How do you grip a protein surface where aromatic rings lie right beside charged groups? That was the problem posed by this site on a bacterial DUF427 domain-containing protein. Its tryptophans, tyrosines, valines and proline offered nonpolar surface to bury, but among them sat glutamates and a lysine, which are costly to take out of water without a polar partner.

The target sequence: MKATWNDIVLAESDDTVVVEGNHYFPPESLNKDYFKKSEHRTTCPWKGKAHYYDLVDNGNRAEDSAWYYPDPSDEASELKDHVAFYTSQVEVTE

The starting binder, a nanobody: QVQLVETGGGLVQPGGSLRLSCTASGFTFSDPFERWVRQAPGKGLEWLSGILSDGSYTTYADSVKGRFTISRDNAKNTLYLQMNSLQPDDTAVYFCAAIEFDRLGPPIYRGYKEYWGQGTQVTVSS

Modelled complex:
Amino acid sequence: MKATWNDIVLAESDDTVVVEGNHYFPPESLNKDYFKKSEHRTTCPWKGKAHYYDLVDNGNRAEDSAWYYPDPSDEASELKDHVAFYTSQVEVTE
Amino acid sequence: QVQLVETGGGLVQPGGSLRLSCTASGFTFSDPFERWVRQAPGKGLEWLSGILSDGSYTTYADSVKGRFTISRDNAKNTLYLQMNSLQPDDTAVYFCAAIEFDRLGPPIYRGYKEYWGQGTQVTVSS
């Protein structure tokens, strides 16, 4: 799987976890230079609290376009620190 | 209204196997996250396994990984727990539970409801 934004490969991995129709990329597969932590938070009733990234490249920015679970519930422990993307802004392809 | 009904509990010898079933009715419009939870005598609740109804994700507690298998038959709206290599400390009341939620989009959830079955007794004894 490959996540592309603004012609930038943000992540590429064969080891994504698919949950609720979203590909969760391993943290080691991220091109971290393009990710900035956001203060935005949401809560999933079974996964826990989601943290967000902004995507930033020079003058381009996509706010809160990626999320991850740094402290997931036990039921979602496989997803710890894995990153998923809003497909309205990030292209996720095989 | 949503109902969850467990069946398949009973008495089994150590090393034996059981298959629990949970038949759900009354879910209206989402793909719930479904789970098995147990309560041993005098203990708190222990989460065991969970599954998304679309089959895209399954998860297990370390205490049962490799021995228990969660599965779902969507045509029958039935959740299963296959339990192998049962030991006396697996003796408990086993519950199925579900979270039905309303999504705006991933990962945003507008609200949720949690449902529980009545439980089925599993006793592992020689």

Every structure and every effect on binding here was a prediction model's presumably sensible guess, and nothing was measured. Residues are numbered sequentially along each chain, without an antibody numbering scheme. A script chose the mutations, always in the binder, and each mutant was compared with its parent, the best design up to that point.

## T58W and Y109H

In CDR3, Tyr109 hydrogen-bonded to the target's Glu20 and Lys47 and lay against Cys44 and Pro45, while Thr58 in CDR2 only grazed target Glu78. With T58W and Y109H, predicted affinity fell. The mutant could not be placed reliably on the target, so neither the shorter histidine nor the bulky tryptophan could be singled out.

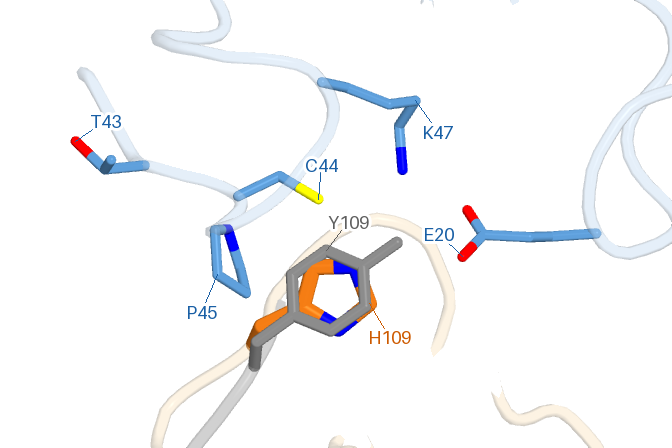
Y109H, with the old side chain gray, the new one orange, and target Glu20, Thr43, Cys44, Pro45 and Lys47 blue. The close-ups each come from a single predicted structure, whose polar contacts are dashed; some don't hold up in repeat predictions, and the text doesn't count them.

## F33I, S53P, G55S and R103E

Phe33 in CDR1 rested on target Trp46 and Glu75, Arg103 in CDR3 brushed target Glu20, and Ser53 and Gly55 in CDR2 had no lasting contact. Mutating all four lowered predicted affinity and left the binding geometry uncertain. Losing the ring at 33 may have mattered, as may putting an acid near target Glu20.

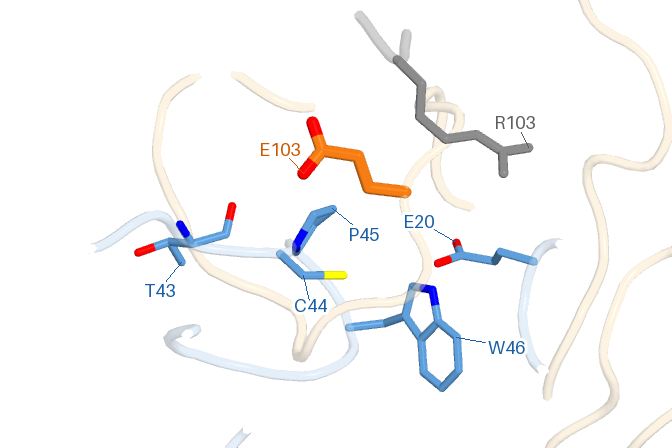
R103E, overlaid on the parent's pose, near target Glu20, Pro45 and Trp46.

## T59R and Y109A

Thr59 in CDR2 touched target Glu75 and hydrogen-bonded to its backbone. It became arginine, while Tyr109, the partner of target Glu20 and Lys47, was cut to alanine. Predicted affinity dropped. No dependable complex emerged, and disturbing either set of contacts could have been responsible.

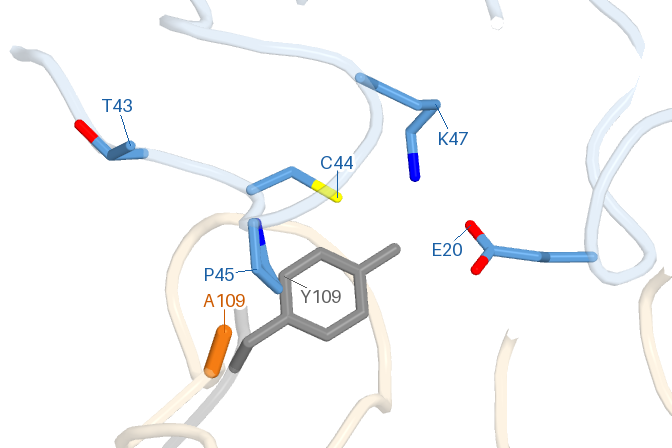
Y109A beside target Glu20, Cys44, Pro45 and Lys47.

## P106N

Pro106 in CDR3 sat against target Asn22 and Trp67, and its backbone hydrogen-bonded to target Tyr86. P106N alone brought a steep fall in predicted affinity, with no trustworthy pose. Proline restricts the backbone and offers a nonpolar ring, so the flexible, polar asparagine probably cost both loop shape and packing.

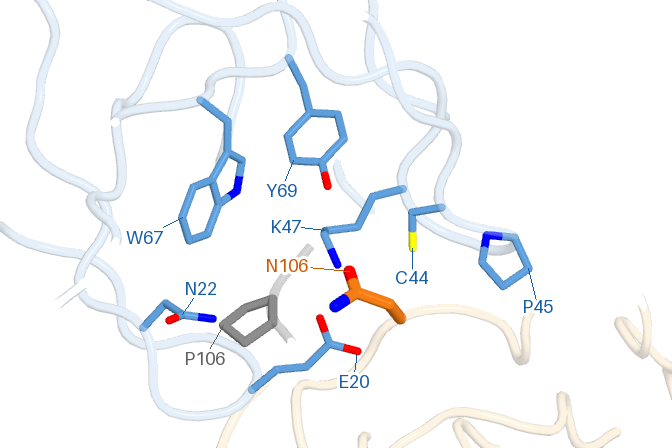
P106N, overlaid on the parent's pose, near target Asn22, Trp67 and Tyr69.

## Y57E and Y112K

Two tyrosines gave way to charged residues. Tyr57 in CDR2 had covered target Val17, Val19 and Trp46 and hydrogen-bonded to the Glu75 backbone, while Tyr112 in CDR3 had leaned on target Pro45. Predicted affinity fell sharply. The new contacts were unresolved, but charges seemed poor substitutes for rings on such nonpolar surfaces.

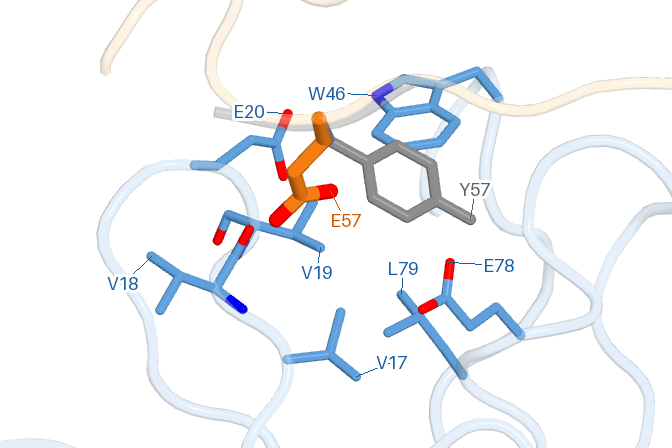
Y57E, overlaid on the parent's pose, near target Val17, Val19, Trp46 and Glu78.

## I108Y and Y109V

Ile108 in CDR3 only skimmed target Thr42, Tyr52 and Tyr86. It became tyrosine, and its hydrogen-bonding neighbour Tyr109 became valine. Predicted affinity held about level, and the parent was kept. Tyr108 now lay against target Thr42, and Val109 retained the contact with target Pro45. Tyr109's hydrogen bonds were thus dispensable in this setting, perhaps because packing made up for them.

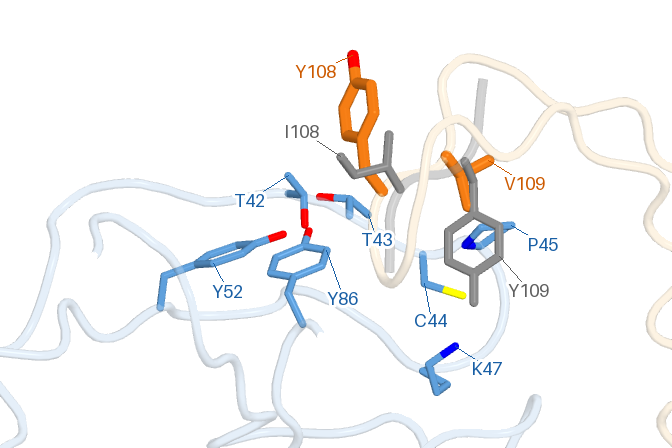
Y109V and I108Y among target Thr42, Pro45, Tyr52 and Tyr86.

## L52Y

The binder's Leu52, in CDR2, nestled among target Val19, Glu20 and Trp46. When tyrosine took its place, predicted affinity declined. The mutant had no well-defined position, and the simplest inference was that a long, rigid ring fitted this space less well than leucine.

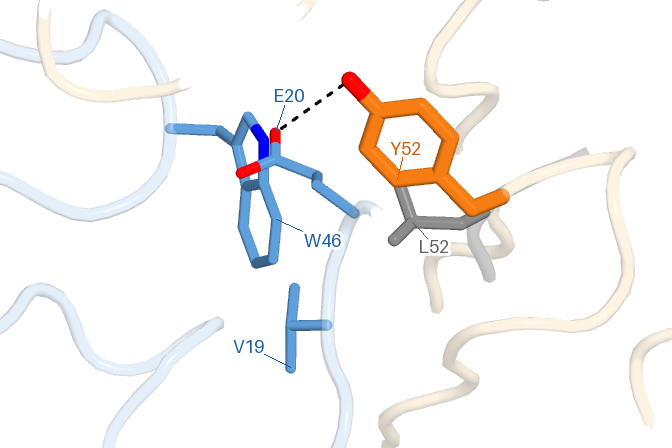
L52Y beside target Val19, Glu20 and Trp46.

## L52Y, I99W, R103Y and Y109G

L52Y returned with three CDR3 mutations: at Ile99, which touched target Pro45; at Arg103, which grazed target Glu20; and at Tyr109, which reached both. The fall in predicted affinity was large. Without a credible pose the cause stayed open, though crowding by new rings and a loop loosened by glycine were both plausible.

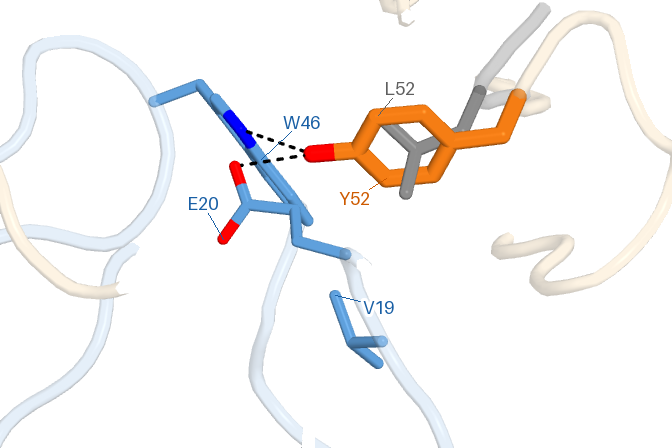
L52Y in this combined mutant, with target Val19, Glu20 and Trp46.

## F33W and P107M

Phe33 lay on target Trp46 and Glu75, and Pro107 in CDR3 faced the target's aromatic cluster of Tyr52, Trp67 and Tyr86. With F33W and P107M, predicted affinity rose, and this mutant became the parent.

Trp33 kept both contacts and added a hydrogen bond to target Glu75, something an indole NH can offer and a phenyl ring cannot. Met107 touched target Trp67 and Tyr86. Among other shifts, binder Trp47 lost its hydrogen bond to target Glu75, and binder Tyr109 traded its bond to target Glu20 for one to the Thr43 backbone. The indole was an attractive explanation, but neither mutation was tested alone.

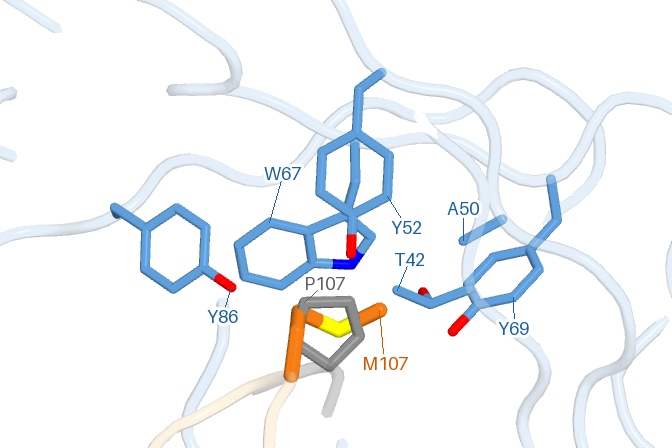
P107M facing target Tyr52, Trp67 and Tyr86.

## F101W and M107P

Phe101 in CDR3, which covered target Pro45 and Trp46, grew to tryptophan, while Met107, on target Trp67 and Tyr86, reverted to proline. Predicted affinity hardly moved, so neither mutation was kept. Trp101 covered the same pair, and Pro107 regained target Tyr52 and made a backbone hydrogen bond to target Thr42. This hinted that Trp33 had carried the earlier gain, although Trp101 could have masked a loss.

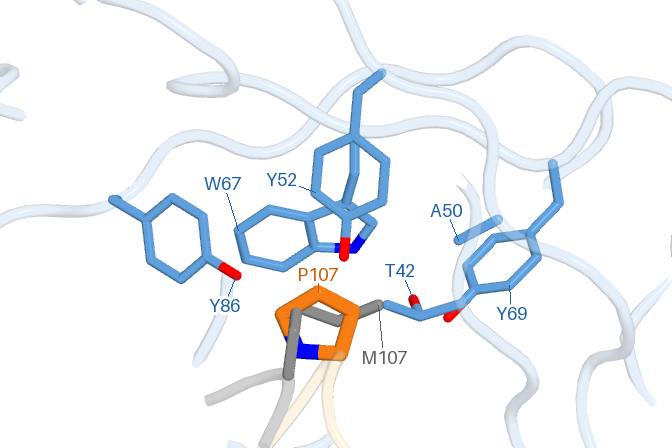
M107P with target Thr42, Tyr52, Trp67 and Tyr86.

## M107W

Here Met107 alone was changed, offering a tryptophan to its target partners Trp67 and Tyr86. Predicted affinity went down. Trp107 still reached both rings, but binder Pro106 lost its packing against target Tyr86. The large indole may have displaced its neighbour without winning any new partner.

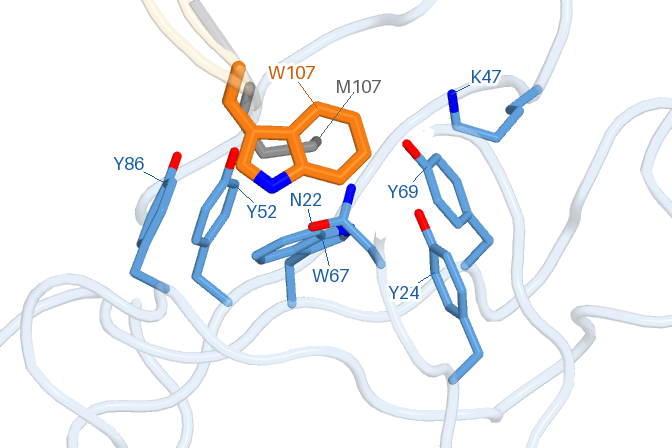
M107W among target Asn22, Tyr52, Trp67 and Tyr86.

## Y57W, I99V, F101Y and Y112D

Tyr57 spanned target Val17, Val19 and Trp46, while the binder's Ile99, Phe101 and Tyr112 surrounded target Pro45. Changing all four sent predicted affinity far down, and no convincing complex remained. A smaller side chain at 99 and a charge at 112 might have uncovered the proline, or tryptophan might have fitted poorly at 57.

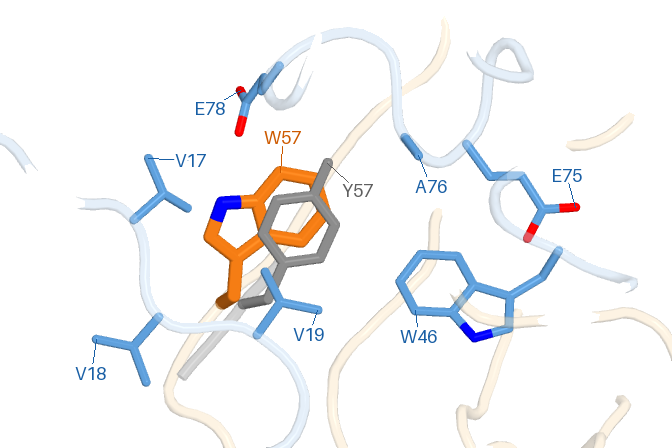
Y57W, overlaid on the parent's pose, near target Val17, Val19 and Trp46.

## P32Y

Pro32, just before Trp33 in CDR1, made no persistent contact with the target. P32Y raised predicted affinity and was carried forward. Tyr32 made no persistent contact either. Elsewhere, binder Leu52 gained target Trp46 and lost Val19, binder Tyr109 settled onto target Cys44 and Pro45, and binder Tyr57 left target Val17. Binder Arg103 also no longer sat near the like-charged target Lys47. The contacts gave no direct explanation, though removing a proline may have let the loops readjust.

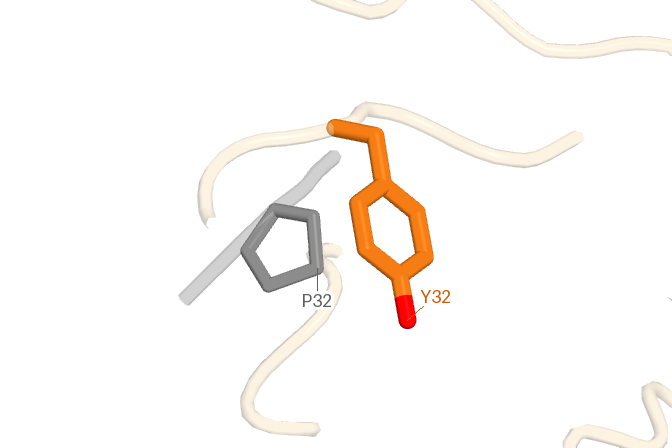
P32Y, with no target residue near enough to be drawn.

## Y57M and Y112F

By now Tyr57 lay on target Val19 and Trp46 and hydrogen-bonded to Glu78, while Tyr112 still met target Pro45. Predicted affinity plunged with Y57M and Y112F, and the pose became uncertain. Both hydroxyls and one ring were gone, suggesting that nonpolar character alone was insufficient at one or both positions.

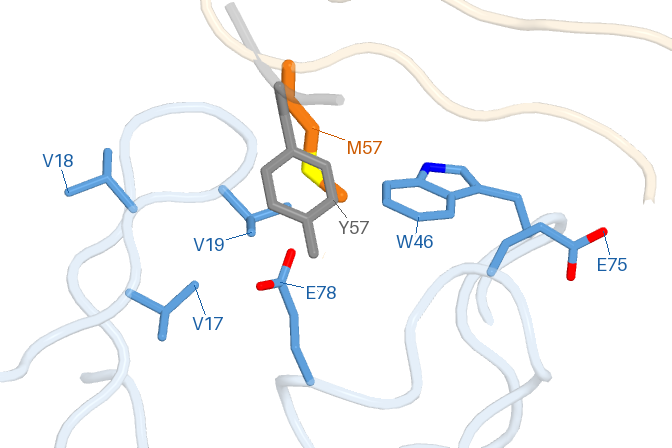
Y57M beside target Val19, Trp46 and Glu78.

## R35D, F101P, Y109V and Y112N

Arg35 in CDR1 formed a salt bridge with target Glu75, and the binder's Phe101, Tyr109 and Tyr112 all pressed on target Pro45. Replacing them together cut predicted affinity heavily. No reliable arrangement was found, but reversing the charge opposite a glutamate and stripping three rings from the proline were both likely costs.

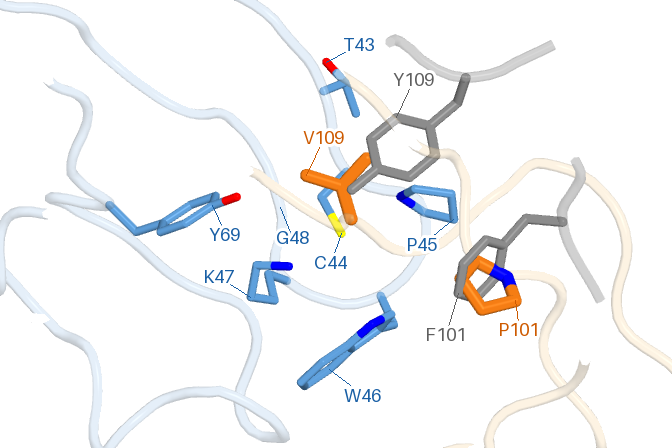
Y109V and F101P, overlaid on the parent's pose, near target Cys44, Pro45 and Trp46.

## W33R, L52R, Y57R and P106L

The binder's Trp33, Leu52 and Tyr57, all touching target Trp46, became arginines, and Pro106, on target Tyr86, became leucine. Predicted affinity fell a long way, leaving no clear binding mode. Despite the nearby target glutamates, clustered positive charges probably could not replace the packing around Trp46, and losing Pro106 may have added to the damage.

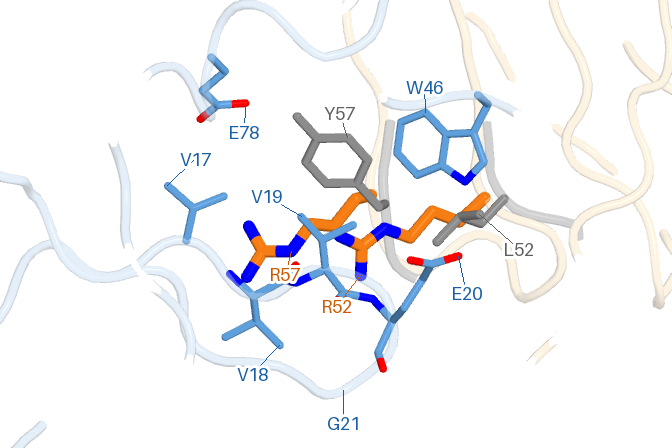
Y57R and L52R, overlaid on the parent's pose, near target Val19, Glu20, Trp46 and Glu78.

## F101Y, R103L, L104E and M107V

All four sites lay in CDR3. Phe101 covered target Pro45 and Trp46, Arg103 now had a salt bridge to target Glu20, Leu104 had no regular partner, and Met107 met target Trp67 and Tyr86. Predicted affinity climbed, making this mutant the parent.

Tyr101 kept its packing and added hydrogen bonds to target Glu20 and Trp46. Leu103 still touched Glu20 without the salt bridge, Val107 held both target rings, and Glu104 found no steady partner. Binder Pro106 gained target Trp67 and a backbone hydrogen bond to Asn22, and binder Tyr57 regained target Val17. The new hydroxyl and a more compact residue at 107 may have seated the loop better, but the credit belonged to the set.

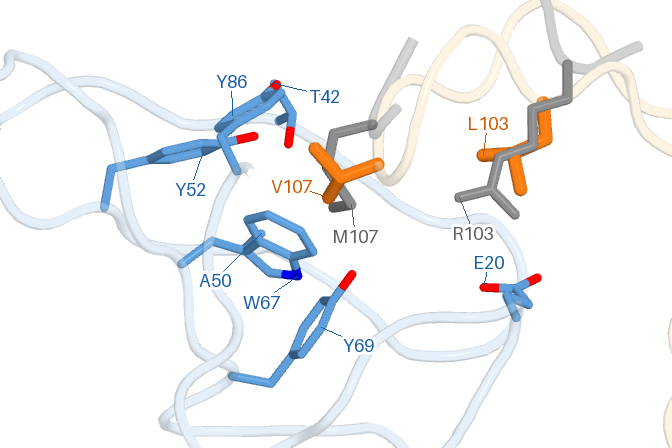
M107V and R103L with target Glu20, Tyr52, Trp67 and Tyr86.

## I99Y

Ile99 was tucked against target Pro45 and Trp46. With tyrosine there, predicted affinity dropped steeply, and the binder could no longer be placed with confidence. The space was probably too tight for a large ring, a reading consistent with the earlier mutant containing I99W.

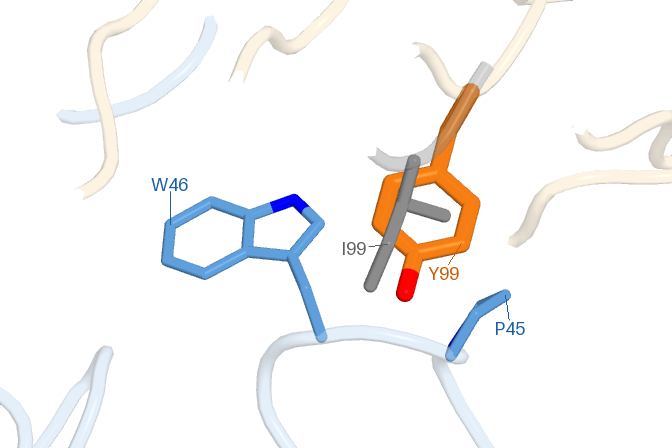
I99Y beside target Pro45 and Trp46.

## What the predictions favored

The best design combined P32Y, F33W, F101Y, R103L, L104E and P107V. Its predicted affinity stood far above that of the start, and its interface was modelled with confidence.

Its sequence: QVQLVETGGGLVQPGGSLRLSCTASGFTFSDYWERWVRQAPGKGLEWLSGILSDGSYTTYADSVKGRFTISRDNAKNTLYLQMNSLQPDDTAVYFCAAIEYDLEGPVIYRGYKEYWGQGTQVTVSS

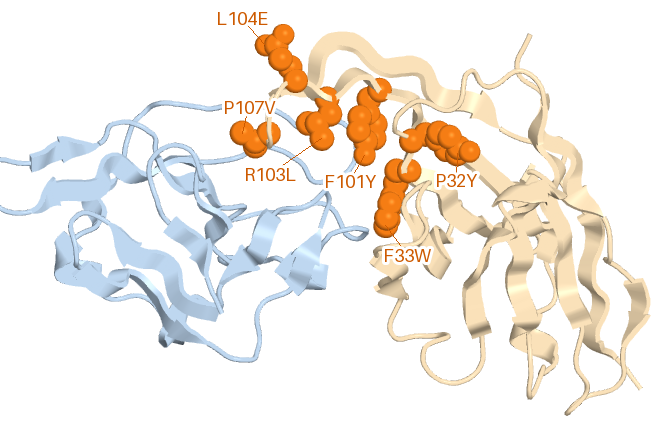
The whole final complex, with the target pale blue, the binder pale orange and side chains that differ from the start as orange spheres.

The predictions favored a close-fitting, largely nonpolar cover for the target's Pro45 and Trp46, supplied by binder positions 33, 52, 57, 99, 101, 109 and 112. Several of these residues met both demands of the site, packing with a ring while hydrogen-bonding to a glutamate: Trp33 to target Glu75, Tyr57 to target Glu78, and Tyr101 and Tyr109 to target Glu20. Binder Arg35 added a salt bridge to target Glu75. Position 109 had some latitude, accepting valine alongside I108Y, whereas every mutant that replaced Tyr57 or Tyr112 fared much worse, though neither was changed alone.

At the target's Trp67 and Tyr86, the predictions favored proline at binder position 106 and a modest nonpolar residue, such as valine, methionine or proline, at 107. They preferred leucine at 52 and isoleucine at 99. The things to avoid were tyrosine at either of those two positions, tryptophan at 107, asparagine at 106 and, judging from combined mutants, charged side chains in place of the packing around target Pro45 and Trp46.